The surface covered in this run lay across helices and neighbouring loops of an MGMT family protein from Bacillota, mixing charged side chains with leucines and aromatic rings. The binder was a nanobody, edited by a script and numbered sequentially along its chain. All structures and effects on binding were computed, and none was measured.

Target: MEPKNPSEPSFAQRVEEALLQVPPGRVVTYGGLALLAGRPRAARAVGMLMARNPYGELLPCHRVVSASGELSSRSFRQEQARRLRAEGVEVVDFHVDLSRYGWDGRSRS

Starting nanobody: EVQLVESGGGTVQPGGSLRLSCEVSGTLFRIPSMGWDRQAPGKQRELVATIFSAGYTNYADSVKGRFAISRDKDKNTVYLEMNNLKPEDTAVYYCDVLQLDYARRERYRSWGQGTQVTVSS

Folding the sequences together gives this model.
């Protein structure tokens, strides 16, 4: 069976690729990932991809927050806060200040 | 192994323009972003511009409106159009490429040898 290997990544792959670029100590919004992945109005689609999270160990899904800086779903937000704090991000009432911690477009080596 | 070859640097008067290019070749994984960093003497390397594979661009505040990054997807070549150059833009400019190896769960960041840009008053 020959594997499919298209020349262009899917939207889901582009979201994954963008998320993998967010460094420790920074956060990105669902809309920000949608923009980076080439569909700037697709924040809901990004949210659905993150909720399905087929494997979280490769993807730093804890670095994704809402447009207001609020952490994700109630079932994950305490763990998300713990992981962000371990990376030096200040989290207050499950909220992150995007002016301080919003990612500026690429990691540094 | 990957190779990055920068070109287009040189000496120019304030207000002048230069166009840098960087050709990426070799054994390549996915390249979700390409960009330019610079390093002035005695200073830390800083981000100048990034272009993502979907076309989004981002710039350092100090160059926004003066520099434009673009990419030729067919040739894995990234360009930096630099206009209205100032003495503080003097630096070695490095092509910057991020690669993702999904199979090994690894990220590889590579830089070129750099090209000198000098803006003399």
């Amino acid at each position: 069976m020959e594997p499919k290997n298209p020349s262009e990544p899917s939207f889901a792959q582009r979201v994954e690729e963008a998320l993998l670029q967010v460094p420790p100590g920074r956060v990105v919004t669902y809309g920000g990932l949608a923009l980076l992945a080439g569909r700037p109005r697709a924040a809901r689609a990004v949210g659905m991809l993150m909720a399905r999270n087929p494997y979280g160990e490769l993807l730093p899904c804890h670095r994704v927050v809402s447009a207001s800086g609020e952490l994700s779903s109630r079932s994950f937000r305490q763990e998300q806060a713990r992981r962000l704090r371990a990376e030096g991000v200040e989290v207050v009432d499950f909220h992150v200040d995007l002016s301080r911690y919003g990612w500026d477009g690429r990691s540094r080596s | 192994e990957v190779q990055l070859v920068e070109s287009g640097g040189g000496t120019v008067q304030p207000g002048g323009s230069l166009r840098l290019s960087c050709e990426v070749s070799g054994t390549l994984f996915r390249i979700p972003s390409m960009g330019w960093d610079r390093q002035a003497p005695g200073k830390q390397r800083e981000l100048v511009a990034t272009i993502f594979s979907a076309g989004y661009t981002n710039y350092a505040d100090s160059v926004k409106g003066r520099f434009a990054i673009s990419r030729d997807k067919d040739k894995n070549t990234v360009y930096l159009e630099m206009n209205n150059l100032k003495p503080e833009d003097t630096a070695v400019y490095y092509c910057d490429v991020l690669q993702l190896d999904y199979a090994r769960r690894e990220r590889y960041r590579s830089w070129g040898q750099g090209t000198q840009v000098t803006v003399s008053s």

Step 1 grafted T to Q at position 50 and N to H at position 58, both in CDR2, onto the starting design, and loosened its predicted grip. Neither version settled into a reliable pose, so no contact could explain the loss. The start remained the running best.

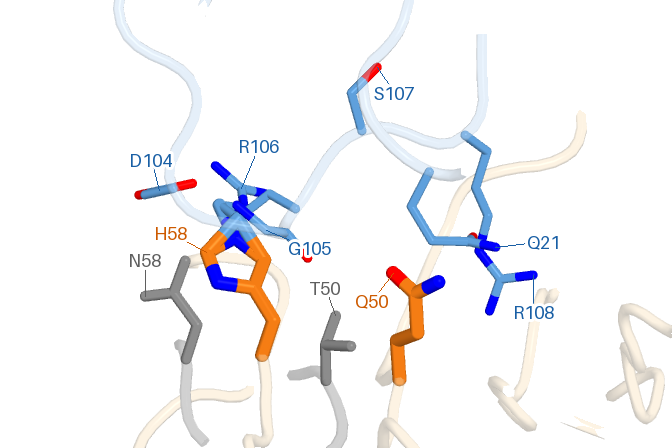
The edits at positions 50 and 58 near target Q21 and D104 to R108, with old side chains gray, new ones orange and target residues blue. Throughout, dashed lines are the polar contacts of just the one model drawn; the text goes by what most predictions agree on, which may be fewer bonds.

Carrying R to E at position 105 in CDR3, the step 2 design was predicted to bind more weakly than the running best. The edit reversed a charge, but the placement was too uncertain to identify a partner. It was dropped.

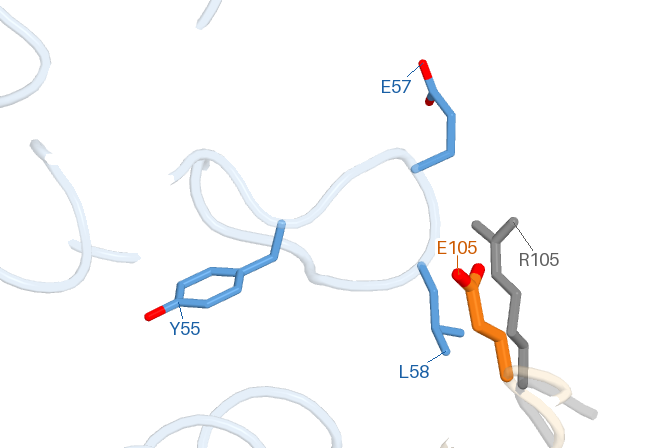
R to E at position 105, with target Y55, E57 and L58.

In step 3, A to R at position 103 appeared to leave the modelled binder no better or worse at binding. The added CDR3 charge brought no dependable pose and was not kept.

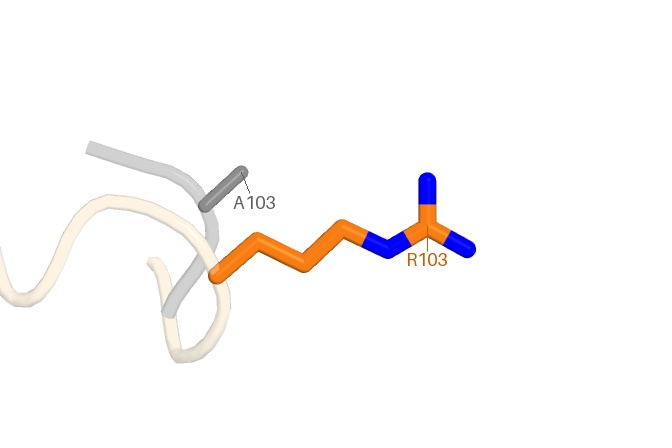
R replacing A at position 103, with no target residue close enough to draw.

Step 4 paired A to S at position 54 with R to P at position 105, and the computed effect on binding was negative. CDR2 gained a hydroxyl and CDR3 a backbone constraint, but with docking unresolved, neither could be singled out. Both were discarded.

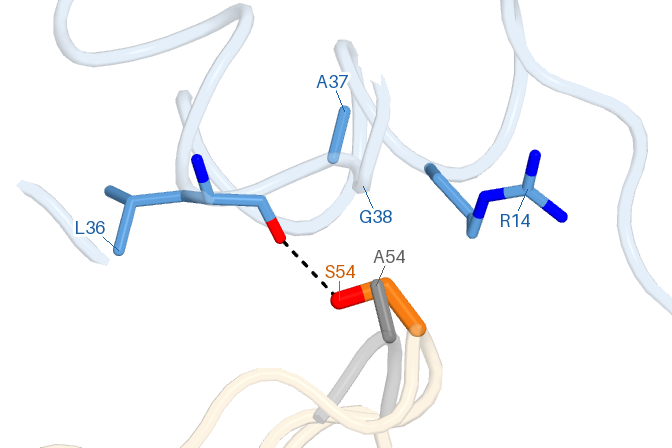
A to S at position 54, with target R14, L36, A37 and G38.

Grafting T to L at position 50 and R to V at position 107 onto the running best in step 5 weakened its predicted hold. These hydrophobic replacements in CDR2 and CDR3 yielded no trustworthy contacts to interpret and were dropped.

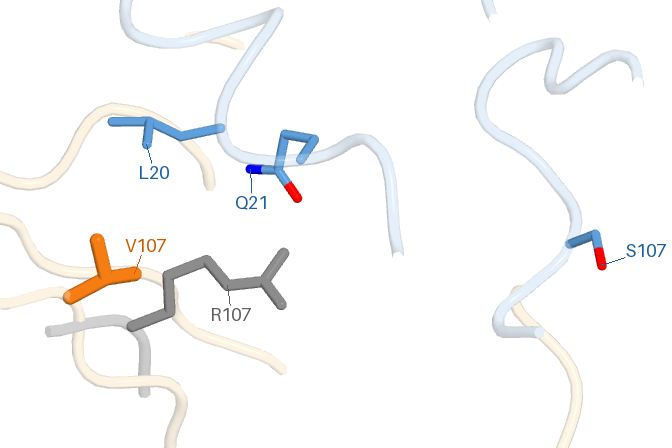
R to V at position 107, with target L20, Q21 and S107.

With Y to S at position 102 and R to N at position 107, step 6 gave a weaker predicted binder. Both CDR3 side chains became smaller, the pose stayed uncertain, and the start was retained.

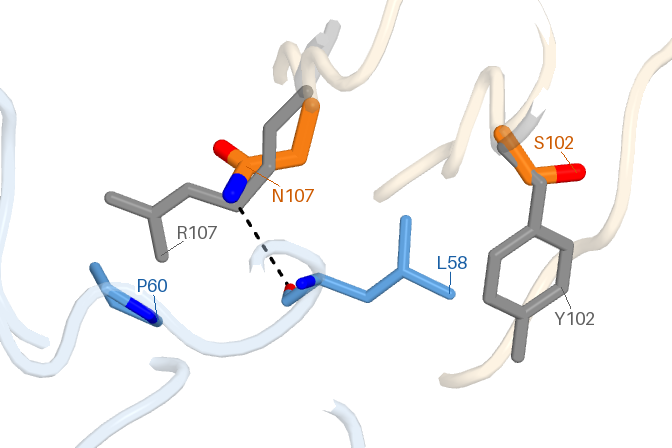
The edits at positions 102 and 107 with target L58 and P60, the old binder laid onto the new pose.

In step 7, S to T at position 33 appeared to make the modelled binder far better at binding, and it became the running best. A well-defined pose emerged, in which this CDR1 threonine rested against target Q21 and hydrogen-bonded through its backbone to target E17. Threonine keeps serine's hydroxyl and adds a methyl group, which may have improved the fit or steadied the backbone.

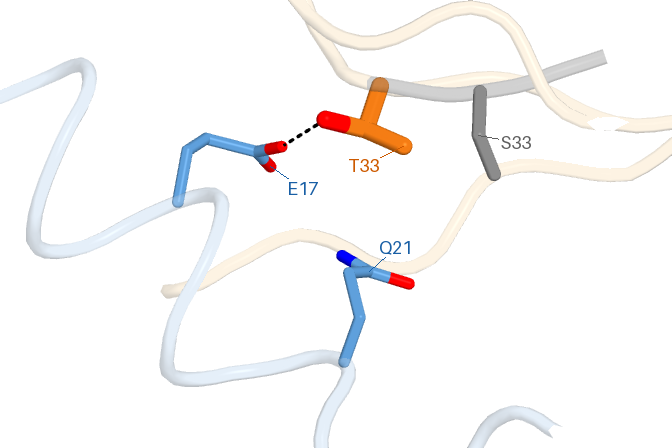
S to T at position 33, with target E17 and Q21.

The computed effect of step 8, F to Y at position 52, was neutral. The CDR2 phenylalanine had nestled against target A18, Q21, L36 and W103, whereas tyrosine kept only L36. A hydroxyl may have suited that largely nonpolar patch poorly, with gains elsewhere compensating, including a salt bridge from binder R30 to target E17. Phenylalanine stayed.

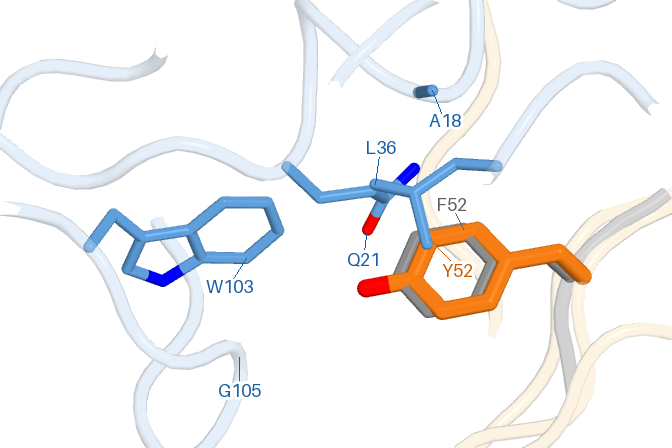
F to Y at position 52, with target A18, Q21, L36, W103 and G105.

Step 9 grafted on N to L at position 58 and R to Q at position 105, leaving the predicted grip about the same. Leucine gave up the asparagine's hydrogen bond to the backbone of target D104 and only grazed target L36 and G105. Glutamine lay against target Y55 as arginine had, suggesting that this contact needed no charge. Neither edit was kept.

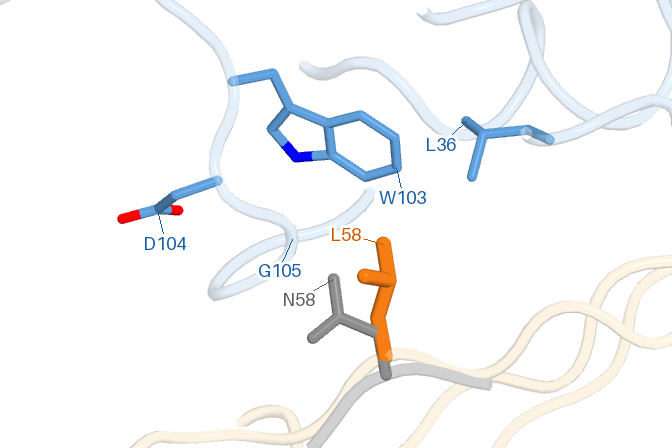
N to L at position 58, with target L36, W103, D104 and G105.

Carrying I to K at position 31 and Q to L at position 99, the step 10 design was predicted to bind more strongly and became the running best. The contacts explained this poorly. In CDR1, isoleucine had covered target P6 to P9, with a backbone hydrogen bond to S7, while lysine merely brushed E8. In CDR3, leucine lightly touched target E17 as well as the L20 that glutamine had reached, and binder L98 gained contact with target Q21. Lysine's charge may have suited the acidic neighbourhood, but neither edit was tested alone.

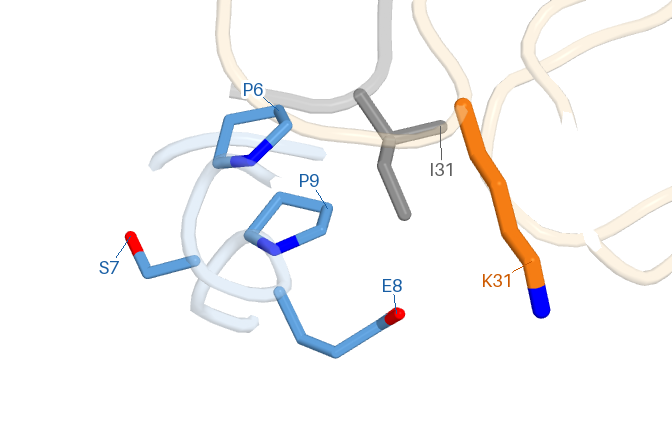
I to K at position 31, with target P6, S7, E8 and P9.

In step 11, Y to R at position 102 seemed to leave modelled binding no better or worse. Tyrosine had hydrogen-bonded to target E16 and leaned on target Y55. Arginine kept the Y55 contact, formed a salt bridge with E16 and reached target Q13, apparently doing a similar job by different chemistry. Tyrosine was retained.

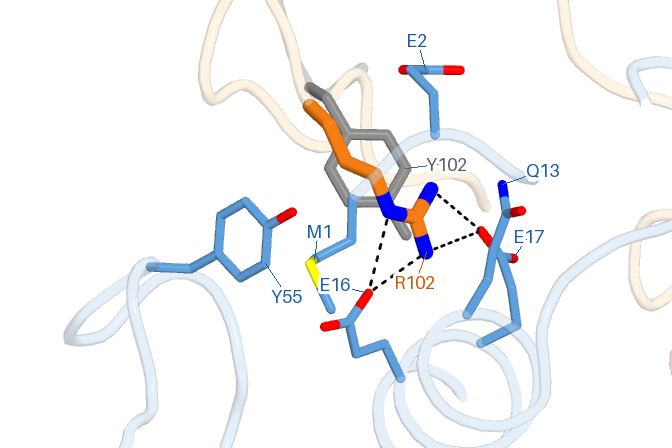
Y to R at position 102, with target residues including Q13, E16, E17 and Y55.

Step 12 combined F to L at position 29 with L to V at position 99, and the computed effect was negative. Binder residue 29 moved from skimming target P6 and S7 to lying against Q13 and E17, while the shorter valine lost steady contact with the target. Despite gains elsewhere, binder L98, Y102 and R105 lost interactions with target Q21, E16 and Y55, respectively. A less well seated CDR3 was a plausible cause, and both edits were dropped.

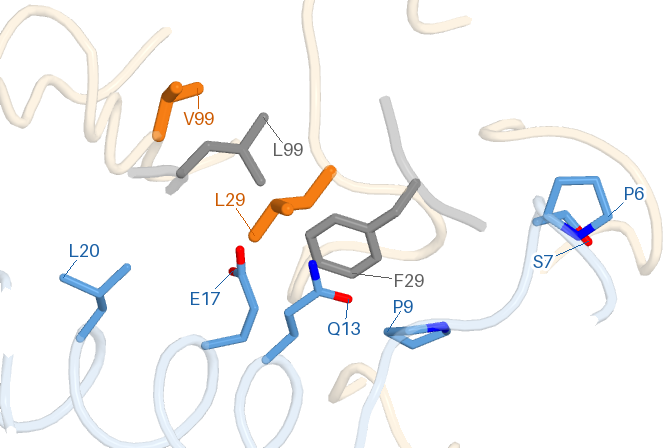
The edits at positions 29 and 99, with target P6, S7, P9, Q13, E17 and L20.

Grafting T to P at position 33 and R to H at position 109 onto the running best in step 13 greatly loosened its predicted grip. The pose was no longer reliable. Proline lacks the backbone NH that threonine presumably offered target E17, making it the likelier cause, although the pair was not separated. Any relief from removing the CDR3 arginine near the like-charged target R108 could not be seen. Neither edit was kept.

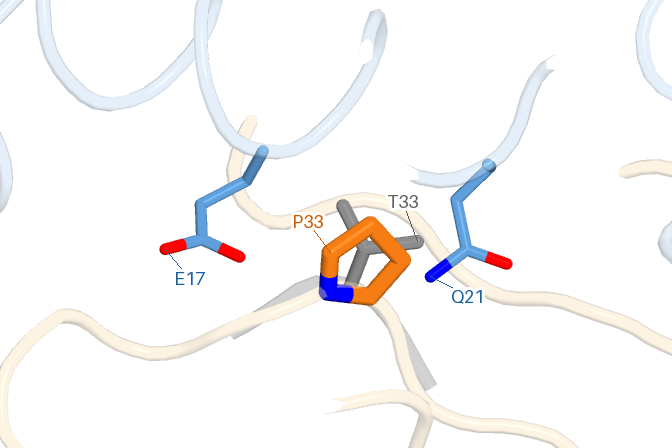
T to P at position 33, with target E17 and Q21.

With R to W at position 30 and Y to H at position 102, the step 14 design was probably no different a binder in the model. Tryptophan lost target P6 but stayed against S7 and E8, replacing the salt bridge to E8 with a hydrogen bond. Histidine gave up the bond to target E16 but both touched and hydrogen-bonded to Y55. These sites seemed tolerant of substitutes, and the running best stood.

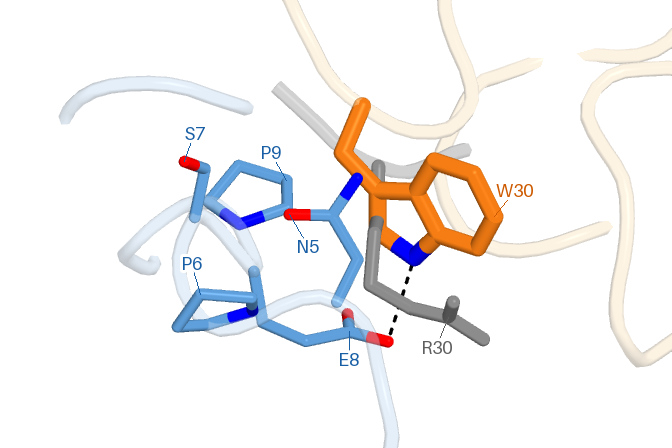
R to W at position 30, with target N5 to P9.

In step 15, G to A at position 35 and Y to N at position 59 appeared to improve modelled binding, and both were carried forward. Glycine had made no steady contact, whereas alanine, at the end of CDR1, met target R108. In CDR2, tyrosine had only brushed target R106, while asparagine's backbone hydrogen-bonded to it. Together they probably seated the target's C-terminal tail more snugly, though their shares were unknown.

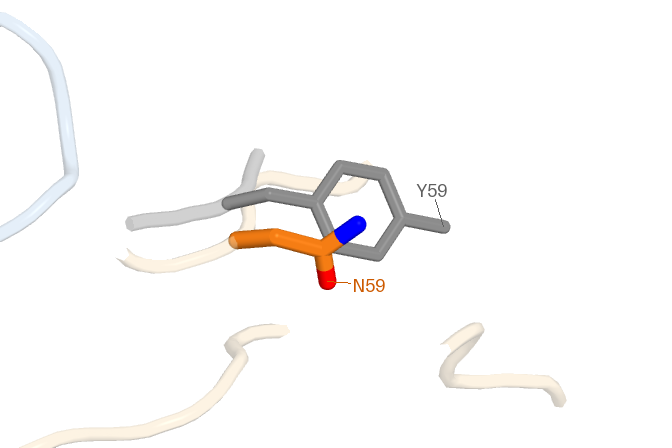
Y to N at position 59, with no target residue close enough to draw.

The computed effect of step 16, T to W at position 33 and Y to A at position 56, was strongly negative. Tryptophan still touched target Q21 but lost threonine's backbone and side-chain hydrogen bonds to E17. In CDR2, alanine scarcely reached target L36, which tyrosine had covered. Binder S53 gained a bond to E17, but A35 and N59 lost their hold on the target's tail and L98 its bond to Q21. The bulky ring may have displaced the binder, or the lost tyrosine unsettled it. Both edits were discarded.

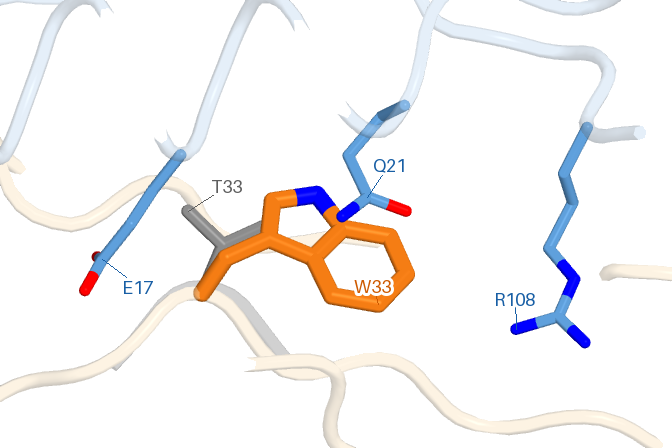
T to W at position 33, with target E17, Q21 and R108.

Step 17 grafted on S to V at position 53 and N to L at position 59, and the predicted grip loosened. Valine extended serine's contact with target R14 to P9 and E17, but binder F29 lost target P9 and Q13. Leucine, like the earlier tyrosine, only grazed target R106, suggesting that a smaller polar residue better allowed the backbone bond. Either edit could have contributed, and neither was kept.

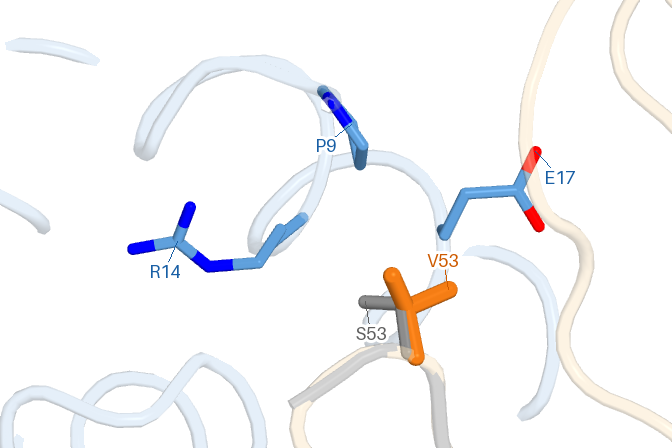
S to V at position 53, with target P9, R14 and E17.

The best design overall came from step 15, carrying K31, T33, A35, N59 and L99. It had a confidently modelled interface and was predicted to bind far better than the start.

Final nanobody: EVQLVESGGGTVQPGGSLRLSCEVSGTLFRKPTMAWDRQAPGKQRELVATIFSAGYTNNADSVKGRFAISRDKDKNTVYLEMNNLKPEDTAVYYCDVLLLDYARRERYRSWGQGTQVTVSS

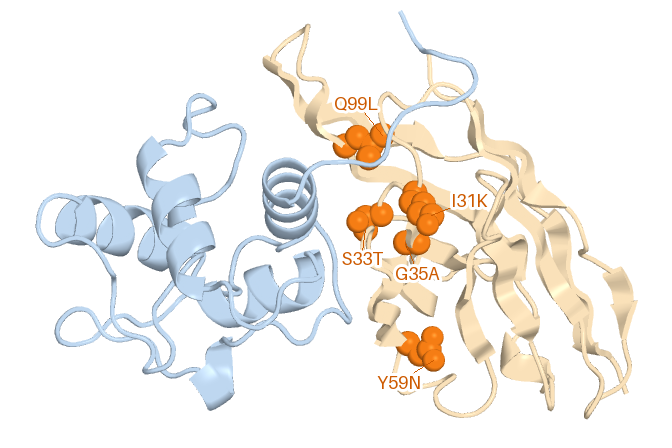
The whole final complex, with the target pale blue, the binder pale orange and side chains differing from the start as orange spheres.

Above all, the predictions favored threonine at binder position 33, against target E17 and Q21. It was the only single edit to bring a gain, and designs with serine, proline or tryptophan there fared far worse. Around it, the modelled interface used hydrophobic side chains: binder F52 at target A18, L36 and W103, Y56 at L36, L98 at L20 and Q21, and L100 at Y55, L58 and L59.

The target's charged edges were met by opposite charges, with binder R30 and K31 at target E8, D61 at R106 and D96 at R108, although R30 appeared replaceable. The favored pairs were lysine at 31 with leucine at 99, and a small alanine at 35 with asparagine at 59 beside the target's tail. Binder position 102 accepted tyrosine, arginine or histidine, each combining contact with target Y55 and a polar interaction. On the weaker evidence of paired edits, the predictions argued against shortening the side chains at 56 or 99 and against leucine at 59.